# A nanobody against a bacterial DUF5615 domain-containing protein

The target is a bacterial DUF5615 domain-containing protein, with this sequence: MRVLFDQGTPAPLRHALIGHSVETAFELGWGTLQNGALIAAAEAEGFEVFVTTDKNLKYQQNLAGRRLAVVVLSTTSWPRIRAVTAKVLEAVESAHPGSFIEVSVE

The starting nanobody, numbered sequentially along its chain, is: QVQLVESGGGSVQAGGSLRLSCAASGYTDKKIHIGWFRQAPGKEREGVAALNVGLGIKYYADSVKGRFTVSLDNAKNTVYLQMNSLKPEDTALYYCAAGIPSGRGYFVVSKYPYWGQGTQVTVSA

In silico complex, binder last:
């Protein structure tokens, strides 16, 4: 699947998403886009999954009915995320259009 | 044998909160999912929230994200559904279910062979 990371998602996580095409907002020149604009750009470019550390995204009503799947990580800490990369991969692989999935990272 | 017992249902005014419990036992597969489903009168049973128990991955329907939270108490083998900011349209019979849905099937009813008896939630305007 084509996967987009927002700026809060640690870039090294991409190496655990074997079999998926990962791009970051920074790499695409989208580093200044707000959540709504970032999500709209991702959908327009054909991204399938959006990985974010923004736990407040669930309150944004402009996500209702969108086809872009969302995977939310509960922390920005790479050391903590690194310990559970298999969980992140499983969440990405469970995603379908409109999915909202939360990965609890201790 | 997998056994599921729901509790915590009741009546509450709109804007209120309830916490449902699903005491789950008899499962041995680390891939087990506990799903919360609901059925309103005249409607089909729909997935609300689900938990991949072994991996701690939580799934939410659009209609409840930001309002409902699923969680696990390992010590009690109990999955909770915390329901906040309740609306009259949340009125339904709520079931917990257990199964091993593959990948994208986490809200597919036929992927859950074990079901509780259900607990009624009624939200008045």
């Amino acid at each position: 699947m084509r996967v987009l990371f927002d700026q809060g998602t640690p870039a090294p996580l991409r190496h655990a998403l074997i079999g998926h095409s990962v791009e970051t907002a920074f790499e695409l020149g989208w580093g200044t886009l707000q959540n709504g604009a970032l999500i709209a750009a991702a959908e327009a470019e054909g991204f399938e999954v959006f990985v974010t550390t923004d736990k407040n995204l669930k309150y944004q009503q402009n996500l209702a009915g969108r086809r872009l799947a969302v995977v939310v990580l509960s922390t920005t800490s790479w050391p903590r995320i690194r310990a559970v990369t298999a969980k992140v991969l499983e969440a990405v692989e469970s995603a379908h259009p409109g999915s909202f999935i939360e990965v609890s990272v201790e | 044998q997998v056994q599921l017992v729901e509790s915590g249902g009741g009546s509450v005014q709109a804007g209120g909160s309830l916490r449902l419990s699903c005491a789950a036992s008899g499962y041995t597969d680390k891939k087990i999912h506990i799903g919360w489903f609901r059925q309103a009168p005249g409607k089909e049973r729909e997935g609300v929230a689900a938990l991949n128990v072994g991996l701690g991955i939580k799934y939410y329907a659009d209609s409840v994200k930001g309002r409902f939270t699923v969680s696990l108490d390992n010590a009690k083998n109990t999955v909770y559904l915390q329901m906040n900011s309740l609306k009259p349209e949340d009125t339904a019979l709520y079931y917990c279910a257990a199964g091993i849905p593959s990948g994208r099937g986490y809200f597919v009813v036929s992927k859950y062979p074990y079901w509780g008896q259900g607990t009624q939630v009624t939200v008045s305007a």

All structures and changes in binding described here are predicted by computation, not measured.

## CDR2 along the target's strand and helix

What does Y59L do to the starting design, our first baseline? It brings a large predicted loss. The binder's Tyr59, in CDR2, rests against Ile101 on a target strand, but with leucine the complex has no reliable model. Leucine keeps the hydrophobic character while giving up the ring and hydroxyl, which suggests that being nonpolar is not enough here.

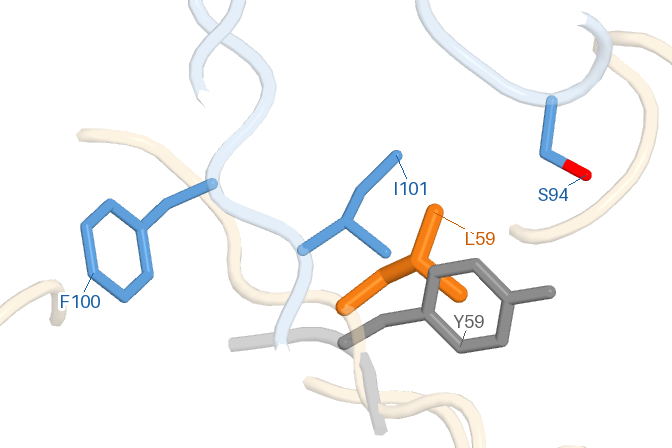
Y59L near target Ser94, Phe100 and Ile101, with the old side chain gray, the new one orange and target residues blue, as in all the close-ups. In every panel, a dashed line is a polar contact in that particular model; the text counts only contacts that most of the models share.

How does I57F fare, two positions earlier? Predicted binding is much weaker. The binder's Ile57 lies against Glu90 and Ala91 of a target helix, and the phenylalanine variant cannot be placed with confidence. A broad, rigid ring may not fit the space that isoleucine fills.

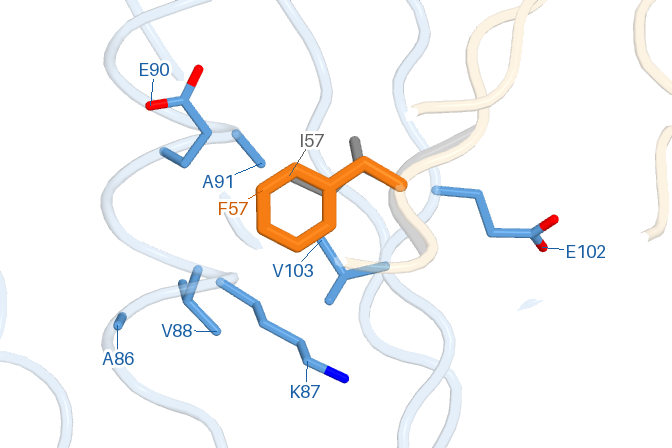
I57F laid onto the baseline's pose, near target Lys87, Glu90, Ala91 and Val103.

What happens with G56Y+Y59H? The pair is predicted to destabilize the complex severely. In the baseline, the binder's Gly56 only grazes target Glu102, Val103 and Ser104, while Tyr59 meets Ile101. The variant adds bulk at one position and a smaller, more polar ring at the other. It yields no dependable binding geometry, and the blame cannot be divided.

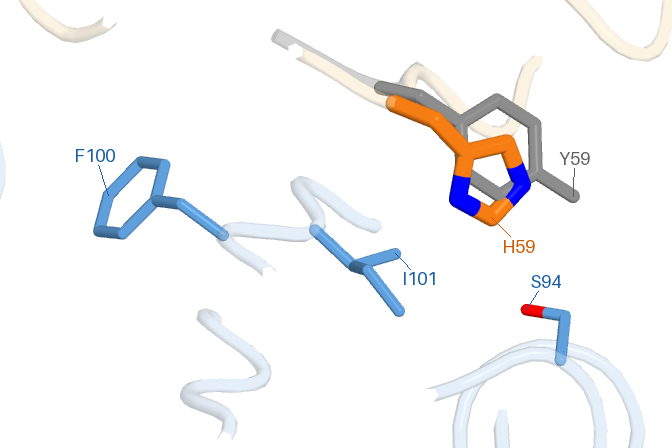
The Y59H replacement near target Ser94, Phe100 and Ile101.

## Glycines in CDR3 and CDR2

What is the effect of G103T in CDR3? It underperforms in silico by a wide margin. The binder's Gly103 makes a backbone hydrogen bond to Ser94 at the end of the target helix, whereas the threonine variant has no trustworthy placement. Threonine branches right beside the backbone, which may interfere with the shape this loop needs.

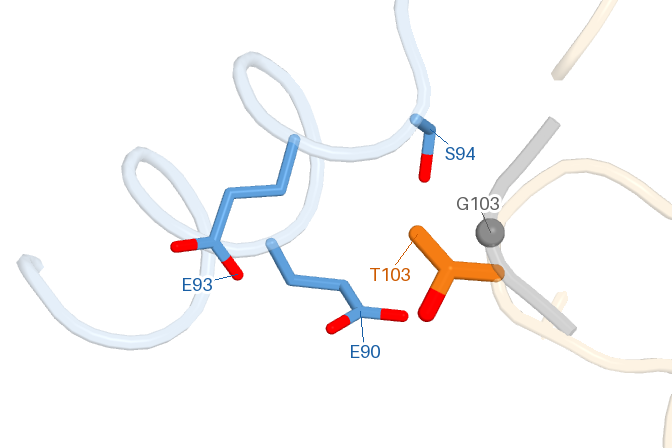
G103T near target Glu90, Glu93 and Ser94.

And G56A, in CDR2? The result is a large predicted gain, and this variant becomes the baseline. Where glycine only brushed the target strand, Ala56 forms a backbone-to-backbone hydrogen bond with target Ser104. Alanine is less flexible than glycine and may hold the loop in register, extending the pairing that the binder's residues 58 and 60 already make with target Glu102 and Phe100.

The framework shifts too. The binder's Asp62 trades its hydrogen bond to the backbone of target Gly65 for a salt bridge with Arg66, and the binder's Lys65 gains a hydrogen bond to the backbone of target Gln60.

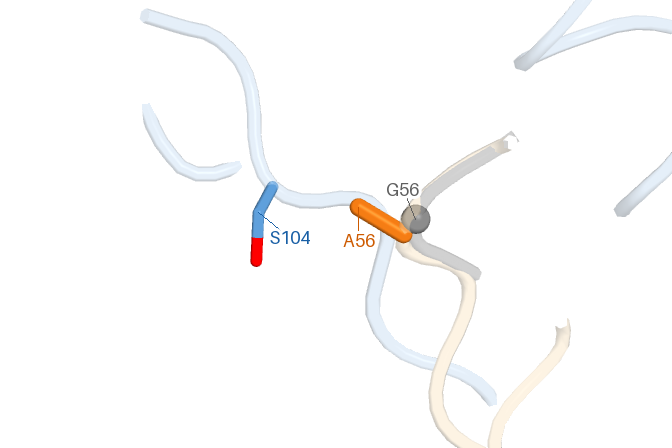
G56A beside target Ser104.

## The strand edge and the helix face

How does Y59L behave with Ala56 in place? It is predicted to be highly damaging, as before. The tyrosine's contact with target Ile101 again gives way to a complex that cannot be modelled reliably, so the added backbone bond does not appear to make the ring dispensable.

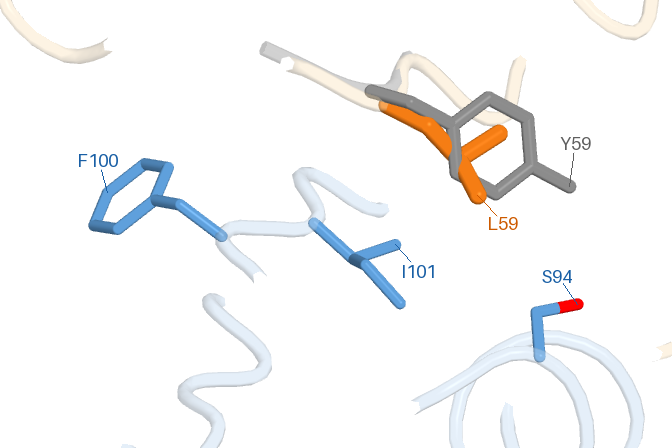
Y59L near target Ser94, Phe100 and Ile101.

What does I57K do? Predicted binding becomes far weaker. Isoleucine's contacts with target Glu90 and Ala91 are replaced by no clear arrangement at all. Although a lysine could in principle pair with the glutamate, this position probably needs a snug nonpolar side chain, and burying a charge is costly.

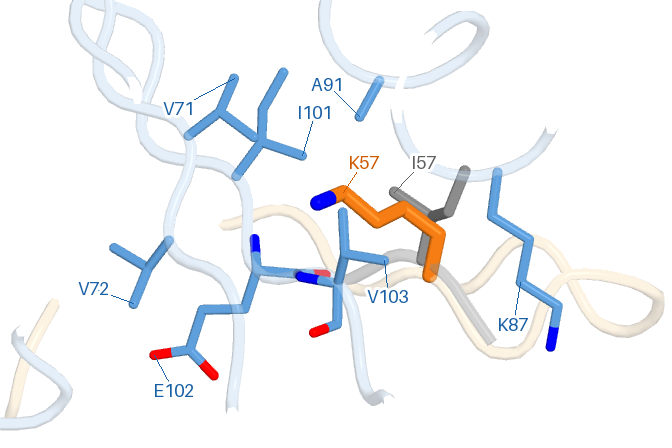
I57K laid onto the baseline's pose, near target Lys87, Ala91, Ile101 and Val103.

What about a lysine in CDR3, with G103K? This replacement is predicted to be advantageous and joins the baseline. The binder's Lys103 keeps glycine's backbone hydrogen bond to target Ser94, lies along Glu90, Glu93 and Ser94, and forms salt bridges with both glutamates. A long, positive side chain suits this acidic helix face. The position evidently has room for a side chain, so threonine's earlier trouble may have been its branching.

Elsewhere, the binder's Asp62 returns from target Arg66 to the Gly65 backbone, and its Lys65 loses the bond to Gln60. The binder's Arg104 also loses its close packing with target Ala95.

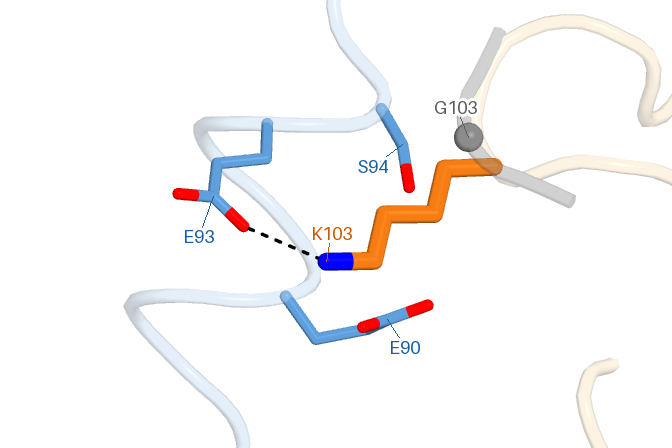
G103K near target Glu90, Glu93 and Ser94.

How does A56D+K58M compare? It outperforms the baseline in silico, and both replacements are carried forward. The binder's Asp56 keeps the backbone pairing with target Ser104 and adds a second hydrogen bond and closer contact with that residue. Met58 keeps lysine's backbone bond to target Glu102 and now also rests against the glutamate.

A short polar group suits a serine partner, and methionine can lie along the carbon stem of a glutamate. Either replacement, or both, could account for the gain.

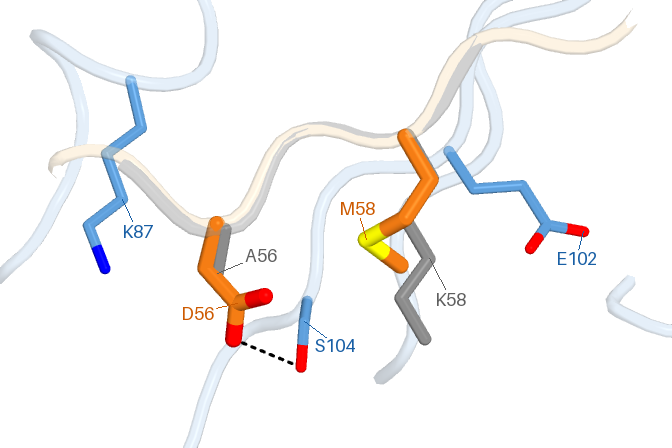
A56D+K58M near target Lys87, Glu102 and Ser104.

## The CDR2 turn

Where does L55Y+D56S leave the design? The pair is predicted to be tolerated, with essentially no change, and the baseline stays. The binder's Tyr55 lies against target Lys87 and Glu90 just as leucine does. Ser56 retains the backbone bond to Ser104 but loses aspartate's additional contacts. Both replacements may be neutral, or one may offset the other.

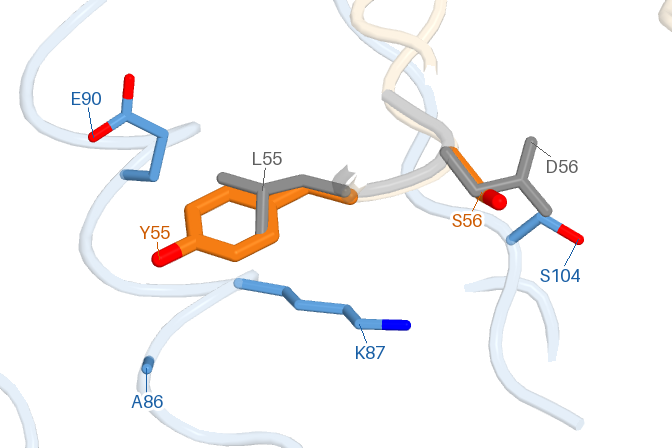
L55Y+D56S near target Ala86, Lys87, Glu90 and Ser104.

What comes of I57V, which removes a single carbon? A large predicted loss follows. Isoleucine sits firmly against target Glu90 and Ala91, while valine only skims Lys87, Ala91, Ile101, Glu102 and Val103. These neighbors place the side chain between helix and strand, where valine seems too short to fill the gap. Together with phenylalanine and lysine, this points to a narrow requirement for shape.

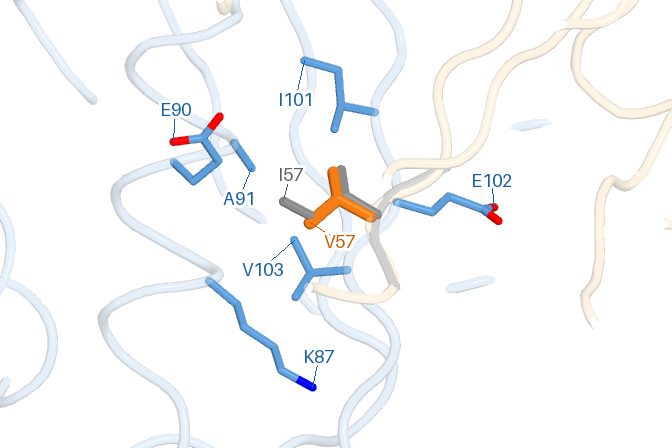
I57V among target Lys87, Glu90, Ala91, Ile101, Glu102 and Val103.

What about valine at another position, with L55V? It is predicted to destabilize the complex. The binder's Leu55 spans target Lys87 and Glu90, but valine reaches only Lys87. The neighboring Asp56 also loses its additional hydrogen bond and close contact with target Ser104. A shorter, branched side chain may both cover less of the helix and nudge the turn out of position.

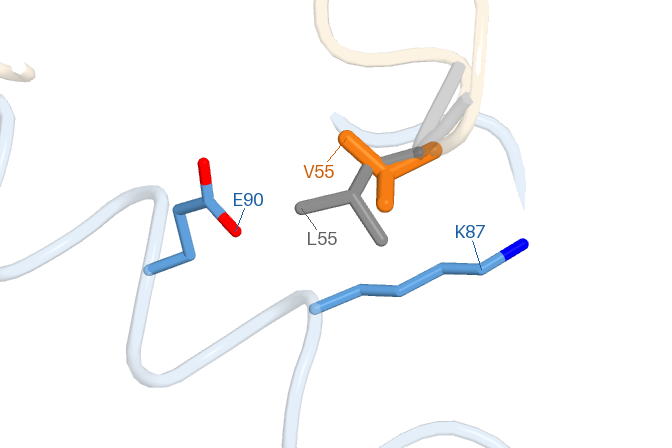
L55V near target Lys87 and Glu90.

How does the complex respond to N52G? Predicted binding is weaker. The binder's Asn52 makes only a glancing contact with target Glu90, and glycine makes no lasting one. Around it, the binder's Leu55 leaves target Lys87, Asp56 swaps a hydrogen bond to Ser104 for a salt bridge with Lys87, and Met58 comes against Ser104. This reshuffling suggests that asparagine helps to shape CDR2.

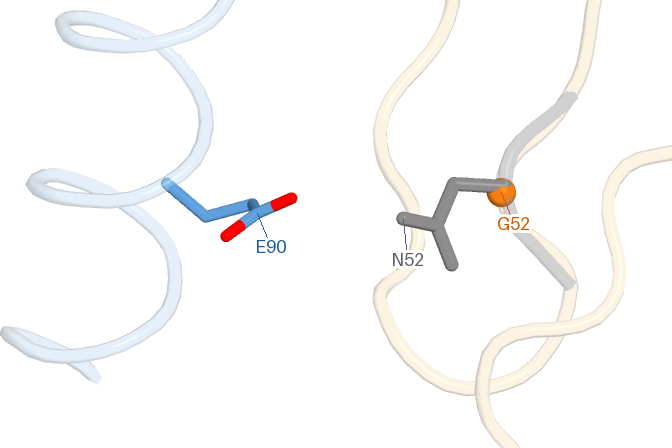
N52G near target Glu90.

## CDR2 and CDR3 around the helix

What is the result of M58R+Y106H? The pair underperforms badly in silico. The binder's Arg58 keeps the backbone bond to target Glu102 but loses methionine's side-chain contact, and no salt bridge takes its place. In CDR3, Tyr106 lies against target Ser94 and His96 and hydrogen-bonds to His96 and Ser99. The shorter histidine keeps only the bond to His96.

The binder's Asp56 also loses both hydrogen bonds to target Ser104. New hydrogen bonds from the binder's Leu55 backbone to Lys87 and from its Tyr59 to Ser94, plus a contact between its Asp62 and Ala64, apparently do not compensate. Neither replacement can be singled out.

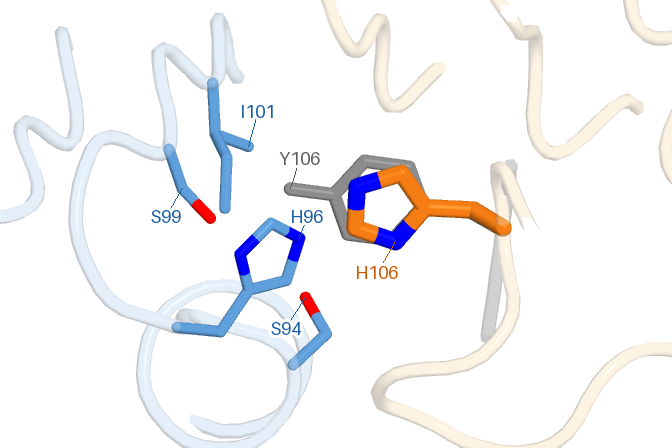
The Y106H replacement near target Ser94, His96, Ser99 and Ile101.

How does I57H fare? It is predicted to be very damaging. In place of isoleucine's fit against target Glu90 and Ala91, there is no convincing model of the complex. A flat, polar ring probably matches neither the shape nor the largely nonpolar lining of this gap.

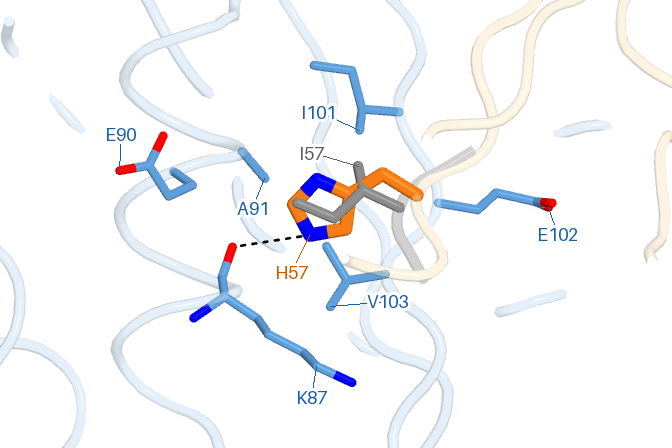
I57H among target Lys87, Glu90, Ala91, Ile101, Glu102 and Val103.

What does a longer side chain do at position 52, with N52M? It gives a predicted loss. The binder's Met52 settles against target Glu90, which asparagine hardly reaches, so the contacts do not explain the outcome. Since glycine also does worse, asparagine's value may lie within the binder's own loop.

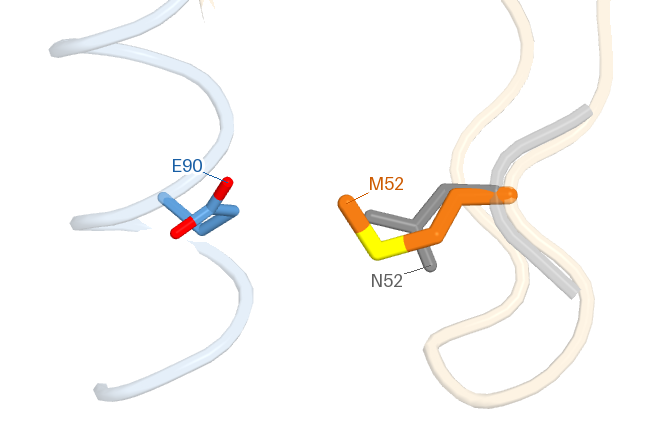
N52M near target Glu90.

And the combination N52S+I57V? Predicted binding is much weaker. The binder's Ser52 has no persistent contact with the target, and Val57 again only skims the helix and strand. Its Asp56 loses the additional contacts with target Ser104, which Met58 now touches, and Asp62 loses its bond to the Gly65 backbone. I57V alone already produces a large predicted loss, so this trial says little about serine.

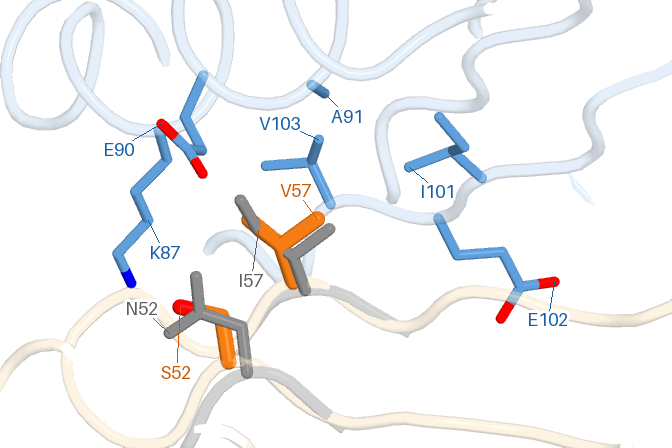
N52S+I57V near target Lys87, Glu90, Ala91, Ile101 and Val103.

What follows from L55I+D56N? This variant underperforms the baseline in silico. The binder's Ile55 still meets target Lys87 and Glu90, and Asn56 preserves all of aspartate's interactions with Ser104, so the contacts offer no explanation. Branching near the backbone at 55, shared with valine, or the missing charge at 56 could contribute, but the trial cannot separate them.

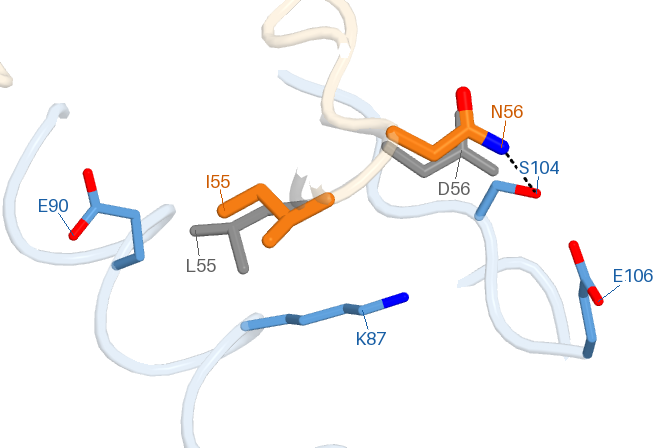
L55I+D56N near target Lys87, Glu90, Ser104 and Glu106.

What does R104L do in CDR3? It is predicted to destabilize the complex. Leucine keeps the binder's contacts with target Ser94 and His96, but lacks arginine's hydrogen bond to the backbone of Ala95. Exposed backbone oxygens at the end of a helix welcome a positive hydrogen-bond donor, which may be why arginine suits this spot. The binder's Asp56 also ends up near the like-charged target Glu106.

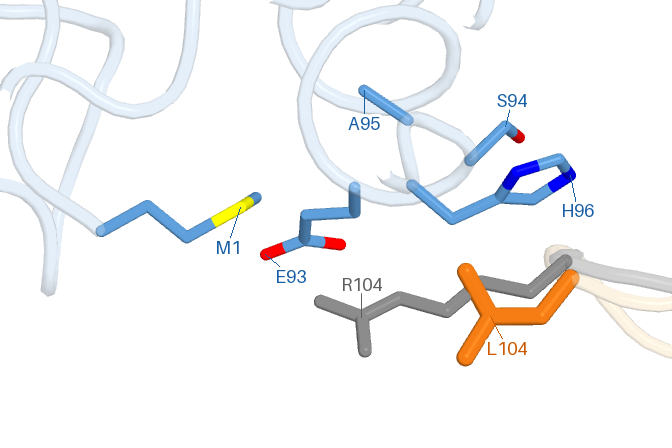
R104L near target Glu93, Ser94, Ala95 and His96.

## What this target wants from a binder

The best design carries G56D+K58M+G103K relative to the start, with much stronger predicted binding and a confidently modelled interface. Its sequence is: QVQLVESGGGSVQAGGSLRLSCAASGYTDKKIHIGWFRQAPGKEREGVAALNVGLDIMYYADSVKGRFTVSLDNAKNTVYLQMNSLKPEDTALYYCAAGIPSKRGYFVVSKYPYWGQGTQVTVSA

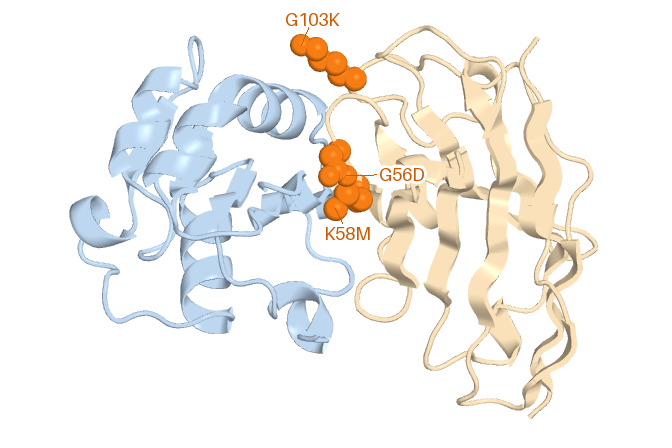
The whole final complex, with the target pale blue, the binder pale orange and the side chains that differ from the start as orange spheres.

The predictions favor a binder that pairs with the target's strand, through backbone bonds from binder positions 56, 58 and 60 to Ser104, Glu102 and Phe100. At 56, a small residue other than glycine works well, with alanine giving the clearest single gain. Aspartate there and methionine at 58 are favored as a pair. The framework supports this edge, with the binder's Tyr60 and Lys65 against target Phe100 and its Asp62 bonded to the Gly65 backbone.

Beside that strand, the predictions favor keeping the binder's Ile57 between helix and strand, and its Tyr59 against target Ile101. Position 55 appears to need enough reach to cover target Lys87 and Glu90, as leucine and tyrosine do. Asn52 is worth keeping despite its slight contact.

In CDR3, they favor long, positive side chains: Lys103 for target Glu90 and Glu93, and Arg104 for the Ala95 backbone. Tyr106 completes the patch by bonding to target His96 and Ser99, although it is never replaced alone.

The predictions argue against making binder position 57 smaller, aromatic or charged. They also disfavor leucine at 59 or 104, valine at 55, threonine at 103, and glycine or methionine at 52.